Side-chain replacements in a minibinder against a DUF3168 protein

The starting design is a 91-residue minibinder that rests a long loop and its third helix against a DUF3168 domain-containing protein from Bacteroidales. The surface it covers consists mostly of target loops, where prolines and threonines lie among acidic residues. All structures and binding outcomes described here are computed, and none has been tested by experiment.

Target sequence: METLFLSIQKRLAESMPELTLVDEDYGQLNTEEDTYPVTFPCALIQIEEIDWDQLAGSSQKGKASIRVKLAIDCYDDTHYSSGTAQKAADRMSLYKKMHGLLNMFKGGILTNEKGEVIDKGFQPLKRVKSVFYSLPGRINVYEGDYSCTILDL

Starting design: SLEERLEELEDKVAYFQANPPSKEELRRLQREINELLRQAREELGEPYASFIPQKFSFGRFNGDRKWTEAVLRNVANFLEALRRLIERARQ

Predicted structure:
């Protein structure tokens, strides 16, 4: 479970250095004001829930729900006649890049010093939903909601 | 030079972490960071320019200490990542 978060964080941070912050989502965007304790553009990652099913013996299989928010400061005018309409498309393209990095991504396999597998990692992430919305202060959020399977043995 | 300007900003951020800045000082910091980013894109060229954000932003400014501490920590981490990129490009 921690390897799932860390693997996603590392993949986004290393492959999207244009992000100024890649962090856990612990409610930084959920304020009653138009200010947020982040820098833009940023990605915020949350493992939202894991639904566990019992396997034979003491093992369990989990379906993890992962939410990744791409938050971008949008101060440019983007109407058709503005000359800056491409800025909206650039933000959408950044979300598509993030999705391309996360789609079917798997990893988090850990081995001990003897080479024995101690964590089998997570199965490929699948996008289940895209959610786009705005926040006060001209912030657009491009959210990808993913699921994957993990094993607790 | 690019490296000198980066060092000056790193020092300024460390100073602000110890001596909380005003909103106006943060606005100047944001402008200076963006100037550094533009200079870095021009000097480093491709492929490195594609890894530099077009704009760094605090969003709207808040005078609160907790907010200020959070965003300054993010700046410090971002500048360190930019330093690593510049060093890689100069090899």
């Amino acid at each position: 479970m921690e390897t799932l978060f860390l693997s996603i964080q590392k993949r986004l941070a290393e492959s999207m250095p244009e992000l100024t912050l890649v962090d856990e989502d612990y409610g930084q965007l959920n304020t009653e004001e138009d200010t947020y304790p982040v820098t833009f553009p940023c990605a915020l990652i949350q493992i939202e829930e894991i639904d566990w099913d019992q396997l034979a013996g003491s093992s369990q299989k989990g379906k993890a729900s992962i939410r990744v928010k791409l938050a971008i400061d949008c101060y440019d005018d983007t109407h058709y006649s503005s000359g800056t309409a491409q800025k909206a498309a650039d933000r959408m393209s950044l979300y598509k890049k993030m999705h391309g990095l996360l789609n079917m991504f798997k990893g988090g396999i850990l081995t001990n010093e003897k080479g024995e597998v101690i964590d089998k990692g997570f199965q490929p992430l699948k996008r289940v939903k895209s959610v786009f919305y705005s926040l006060p202060g001209r912030i657009n959020v491009y959210e990808g909601d993913y699921s994957c399977t993990i094993l607790d043995l | 030079s690019l490296e000198e300007r980066l060092e000056e900003l790193e020092d300024k951020v460390a100073y602000f972490q110890a001596n909380p800045p005003s909103k106006e000082e943060l606005r100047r910091l944001q402008r200076e960071i963006n100037e550094l980013l533009r200079q870095a894109r021009e000097e480093l060229g491709e492929p490195y320019a594609s890894f530099i954000p077009q704009k760094f932003s605090f969003g709207r400014f808040n005078g609160d200490r907790k907010w200020t501490e959070a965003v300054l920590r993010n700046v410090a981490n971002f500048l360190e990542a930019l330093r690593r990129l510049i060093e890689r490009a100069r090899q």

The binder's loop runs from target P17 and E18, past target F40 and D73, to target E33, D34 and T35. Helix 3 lies over target Y36, P37, T39 and T20. Each step alters the parent, meaning the best design so far. Residues belong to the binder unless identified as the target's.

The first step combines R60A and N74H. In the parent, R60 in the loop forms a salt bridge with target D34, while N74 on helix 3 rests against target L21 and T39. The binder's predicted grip is greatly loosened by the pair. The variant cannot be placed reliably on the target, so no contacts show which replacement is responsible.

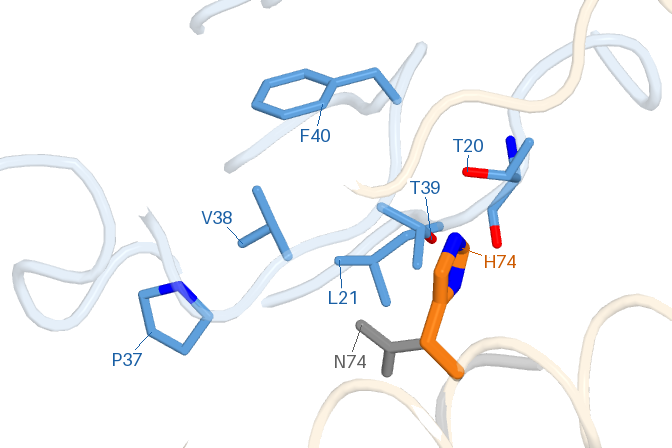
N74H is overlaid on the parent's pose near target L21 and T39, with the old side chain gray, the new one orange and target residues blue. Dashes in these pictures mark polar contacts in a single prediction; only those that persist from model to model count as bonds in the text.

F51W and S57E both alter the loop, where F51 touches target P17 and S57 hydrogen-bonds to target D73 and, backbone to backbone, to target F40. Predicted binding deteriorates sharply relative to the parent. No dependable binding mode emerges, although repulsion between the glutamate and target D73 is a plausible contributor.

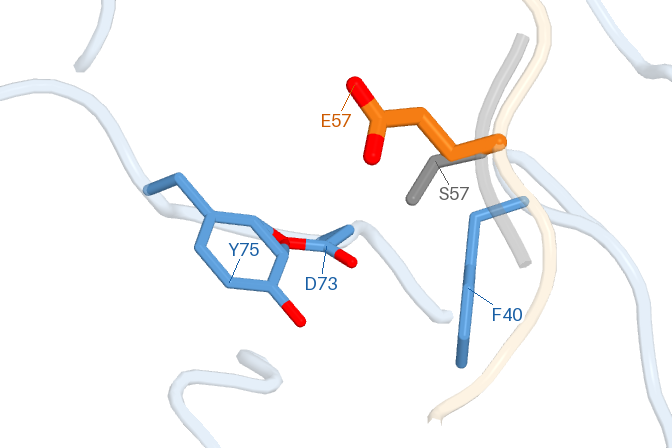
S57E is shown with target F40, D73 and Y75.

K55E changes a loop lysine that pairs with target D73 and leans on target Y75. It comes with W67D on helix 3, where the tryptophan covers target Y36 and P37 and hydrogen-bonds to the former's backbone. Swapped into the parent, these replacements severely impair modelled binding. The pose is uncertain, but reversing a charge beside an aspartate and removing a broad ring could each be costly.

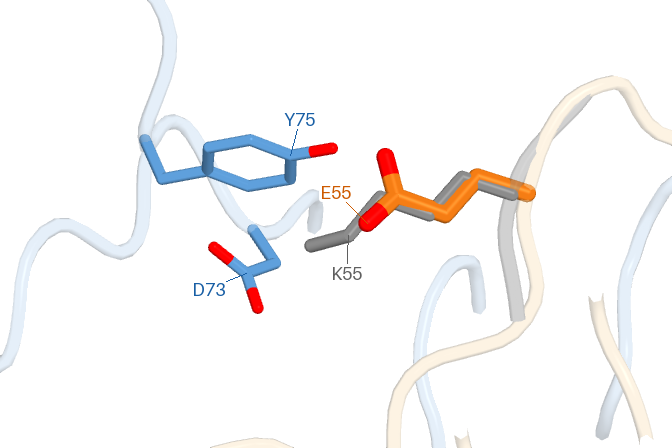
K55E is overlaid on the parent's pose beside target D73 and Y75.

The binder is next altered by K55A and N74W, at the lysine paired with target D73 and the asparagine against target L21 and T39. Its hold is thereby predicted to be much weaker. With no trustworthy pose, a lost charge pair and crowding by the tryptophan remain conjectures.

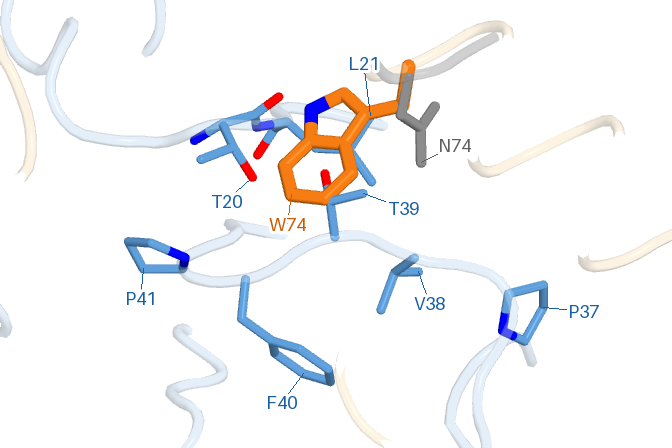
N74W is overlaid on the parent's pose among target L21, P37, V38 and T39.

N62S shortens a loop residue that hydrogen-bonds to target E33 and T35, and A81R lengthens a helix 3 residue with no steady partner. Computed binding improves over the parent, and both replacements are carried forward. S62 still touches target T35 but loses the hydrogen bonds, whereas R81 bonds to the backbone of target P17 and L19. Arginine suits exposed carbonyl oxygens, so this new attachment may explain the gain, though the two effects are not separated.

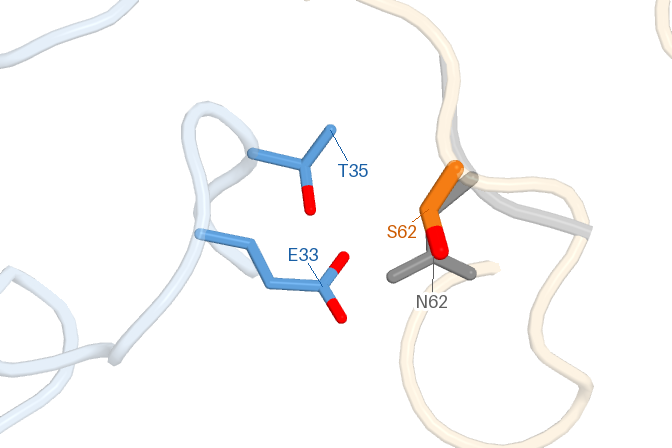
N62S is shown with target E33 and T35.

In the new parent, S57E and R60H replace the serine bonded to target F40 and D73 and the arginine paired with target D34. Together they are expected to impair binding greatly. The variant has no well-defined placement; adding negative charge while removing positive charge probably suits this acidic patch poorly.

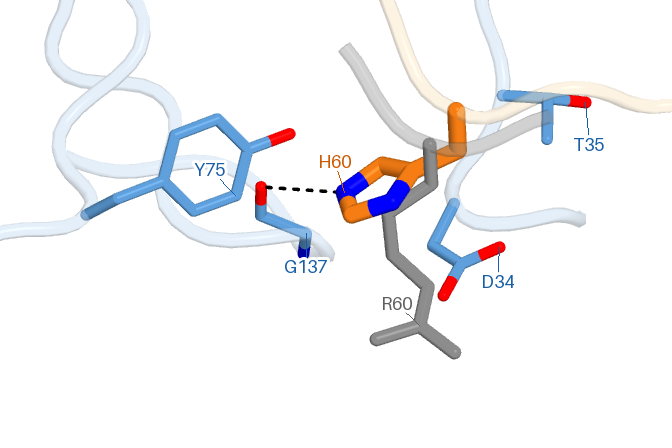
R60H appears alongside target D34, T35, Y75 and G137.

S57R alters the same serine beside target D73, and S62K alters the serine resting on target T35. The modelled grip becomes far looser. No reliable pose is available to explain this, but positive charge near the target's acidic residues is evidently not enough by itself.

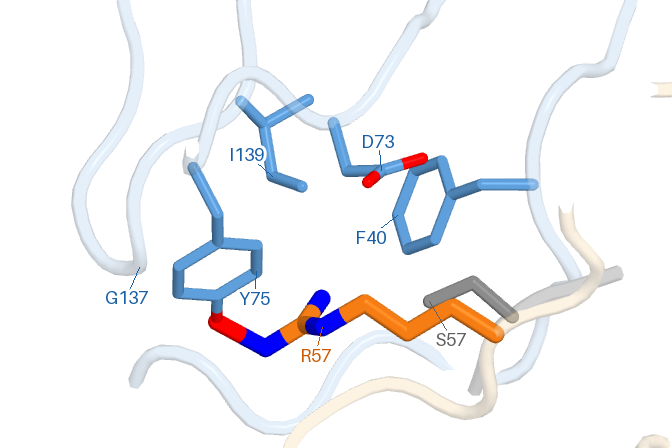
S57R is shown near target F40, D73, Y75 and I139.

F51Q and F56M exchange two loop phenylalanines, the first lying on target P17 and the second on target T20 and T39. Predicted binding improves, and this variant becomes the parent. Q51 and M56 keep the same partners, and P53 now also reaches target T20. A flexible methionine may let the loop settle more closely over the threonines, although the glutamine could equally contribute.

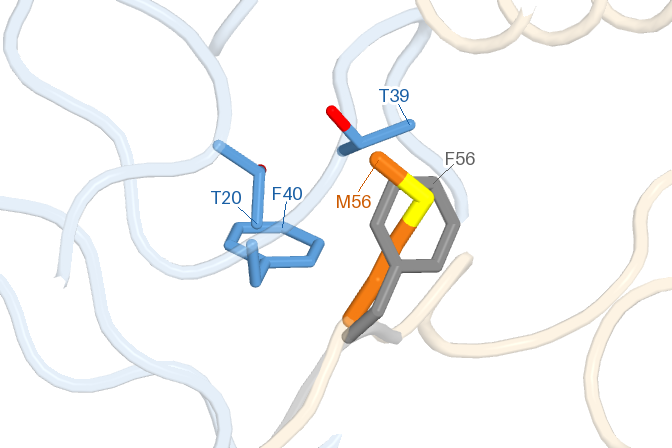
F56M is shown with target T20, T39 and F40.

M56F and R81A restore two starting residues, replacing the methionine on target T20 and T39 and the arginine bonded to target P17 and L19. Introduced into the parent, they strongly impair computed binding. F56 meets the same threonines and V71 gains contact with target P37, but A81 has no lasting contact. Loss of the arginine's backbone bonds is a likely cause, possibly compounded by the return of the rigid ring.

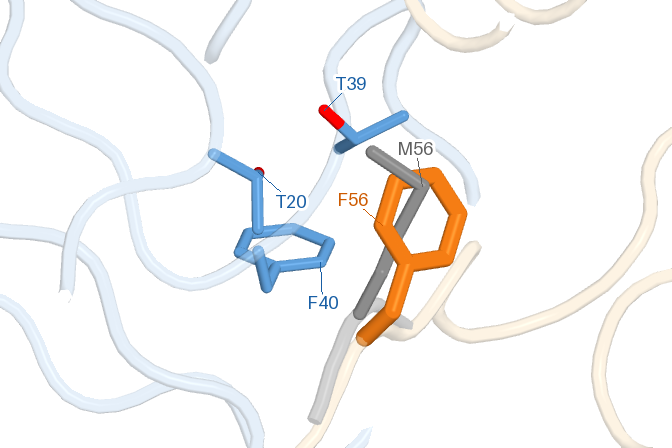
M56F is shown with target T20, T39 and F40.

The binder is then altered by F58I in the loop and F78E on helix 3, where the rings lie against target T39 and T20, respectively. Its predicted hold slackens greatly. I58 only grazes target V38, T39 and F40, and E78 scarcely reaches target L19 and T20. Both sites lose packing, presumably because isoleucine has less reach than the ring and glutamate prefers to stay in water.

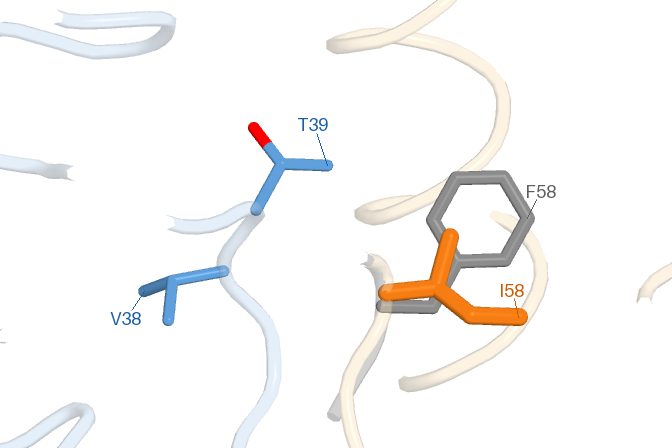
F58I appears beside target V38 and T39.

S50L in the loop and V75L on helix 3 enlarge residues that merely brush target P17 and T39, respectively. Modelled binding deteriorates relative to the parent. L50 remains at the fringe of target P17, and L75 has no persistent partner. The added bulk buys no packing, but these marginal contacts do not explain the decline.

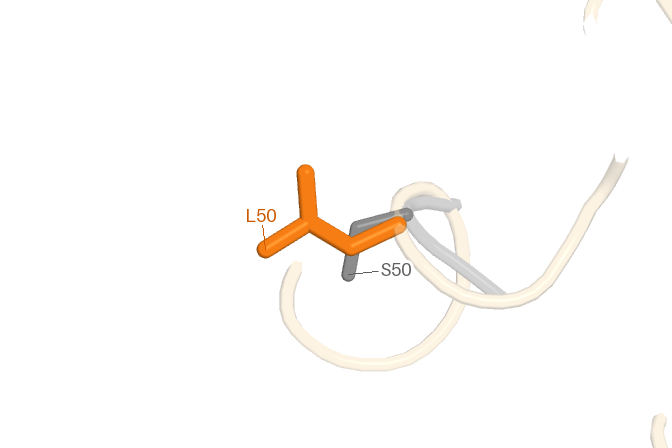
S50L is shown with no target residue close enough to be drawn.

K55A and N74W are now applied to the current parent, in which K55 leans on target Y75 and N74 on target L21 and T39. The pair is again predicted to impair binding severely. This time a pose is available: A55 makes only glancing contacts, while W74 lies against target L21 and V38 and hydrogen-bonds to the backbone of target P37. These new contacts apparently fail to repay the packing lost at target Y75 and T39.

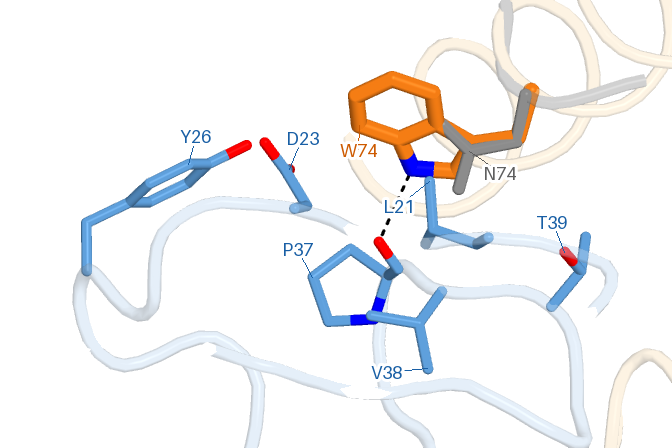
N74W is shown among target L21, P37, V38 and T39.

F61I alters a loop residue that skims target T35, and F78M alters the helix 3 ring on target T20. The computed grip is thereby tightened, and both replacements pass into the parent. I61 stays peripheral and M78 keeps its contact with target T20, while N74 gains a hydrogen bond to target T39 and R81 settles against target P17. The benefit may come from a better seating of helix 3, which cannot be assigned to either replacement alone.

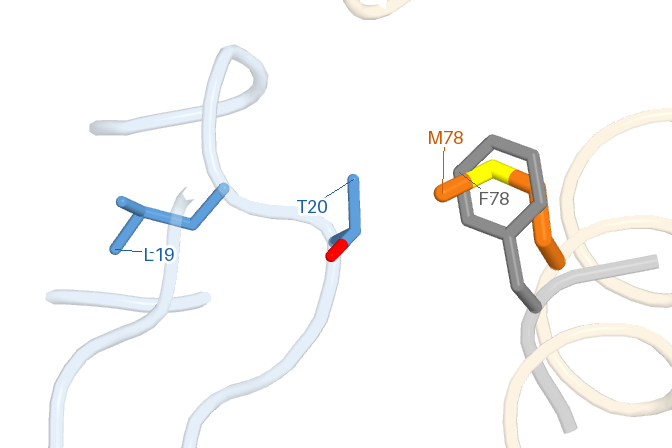
F78M appears beside target L19 and T20.

S57Y and R60Y put tyrosines in place of the serine bonded to target F40 and D73 and the arginine paired with target D34. Predicted binding holds roughly steady, and the parent is retained. Y57 preserves the backbone bond and lies against target F40 and D73, Y60 rests on target D34 and G137, and K55 regains its salt bridge to target D73. These gains seem to offset the lost polar contacts, which suggests that size alone does not explain the earlier results at position 57.

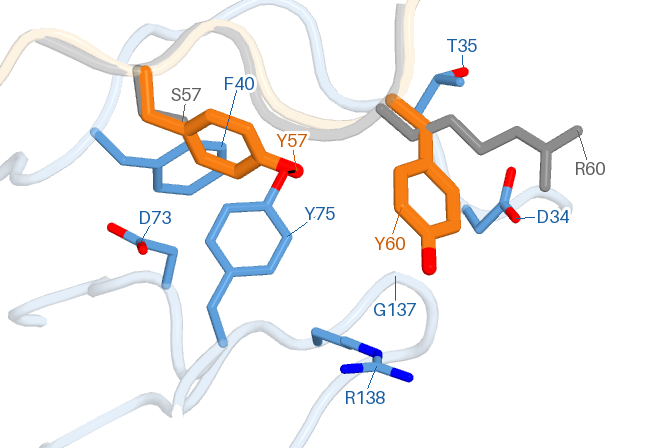
S57Y and R60Y are shown with target D34, F40, D73 and G137.

F58V and R60M replace the loop's ring on target T39 and its arginine at target D34. Swapped into the parent, they greatly impair modelled binding and are not kept. V58 hardly reaches target V38 and F40, and M60 touches target D34 without a salt bridge. Q51 gains contact with target P17, but R81 stops packing there and N74 loses its bond to target T39. Since the tyrosine variant manages without the salt bridge, suspicion falls on the reduced packing at position 58, though M60 may share the cost.

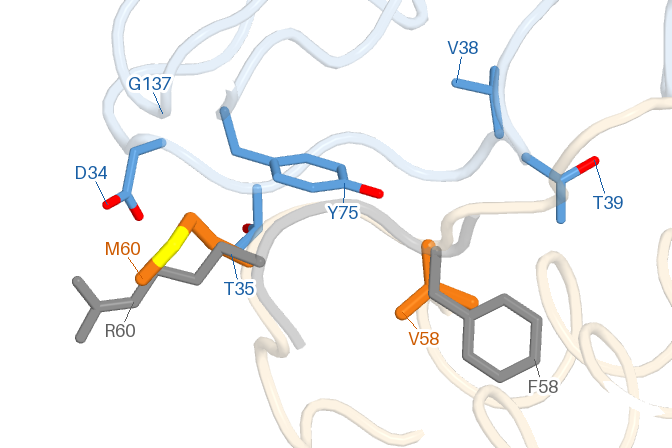
R60M and F58V are shown with target D34, T35, V38 and T39.

The best design overall carries F51Q, F56M, F61I, N62S, F78M and A81R. It is predicted to bind far better than the starting design, and its interface is modelled with confidence.

Final design: SLEERLEELEDKVAYFQANPPSKEELRRLQREINELLRQAREELGEPYASQIPQKMSFGRISGDRKWTEAVLRNVANMLERLRRLIERARQ

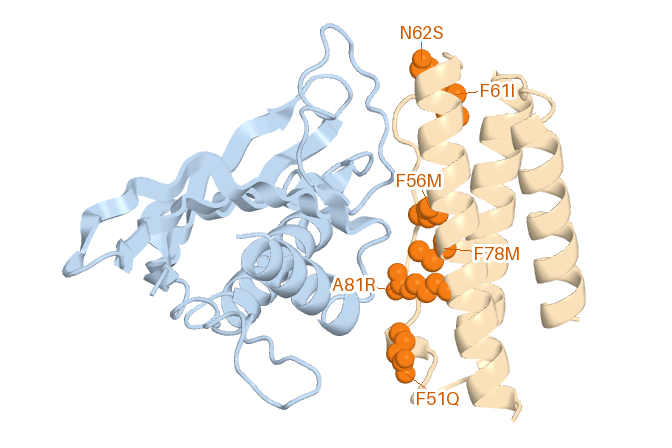
The final complex is shown with the target pale blue, the binder pale orange and side chains that differ from the start as orange spheres.

Against this target, the predictions favor a binder that covers the exposed threonines and prolines and hydrogen-bonds to the backbone around them. Flexible, nonpolar methionines at positions 56 and 78 suit target T20, while target T39 is best served by phenylalanine at 58 and a compact asparagine at 74. W67 and A70 cover target P37. Backbone bonds run from R81 to target P17 and L19, from W67 to target Y36, and from position 57 to target F40. At target D73 and D34, serine at 57 with arginine at 60 is favored, and a pair of tyrosines does about as well.

The predictions disfavor variants with acidic residues at 55, 57, 67 or 78, arginine at 57 together with lysine at 62, smaller branched residues at 58, rings at 74, or leucines at both 50 and 75. The same holds for variants that cut 55, 60 or 81 back to alanine. Because every step changes two residues, these preferences are firmer for the pairs than for any single position.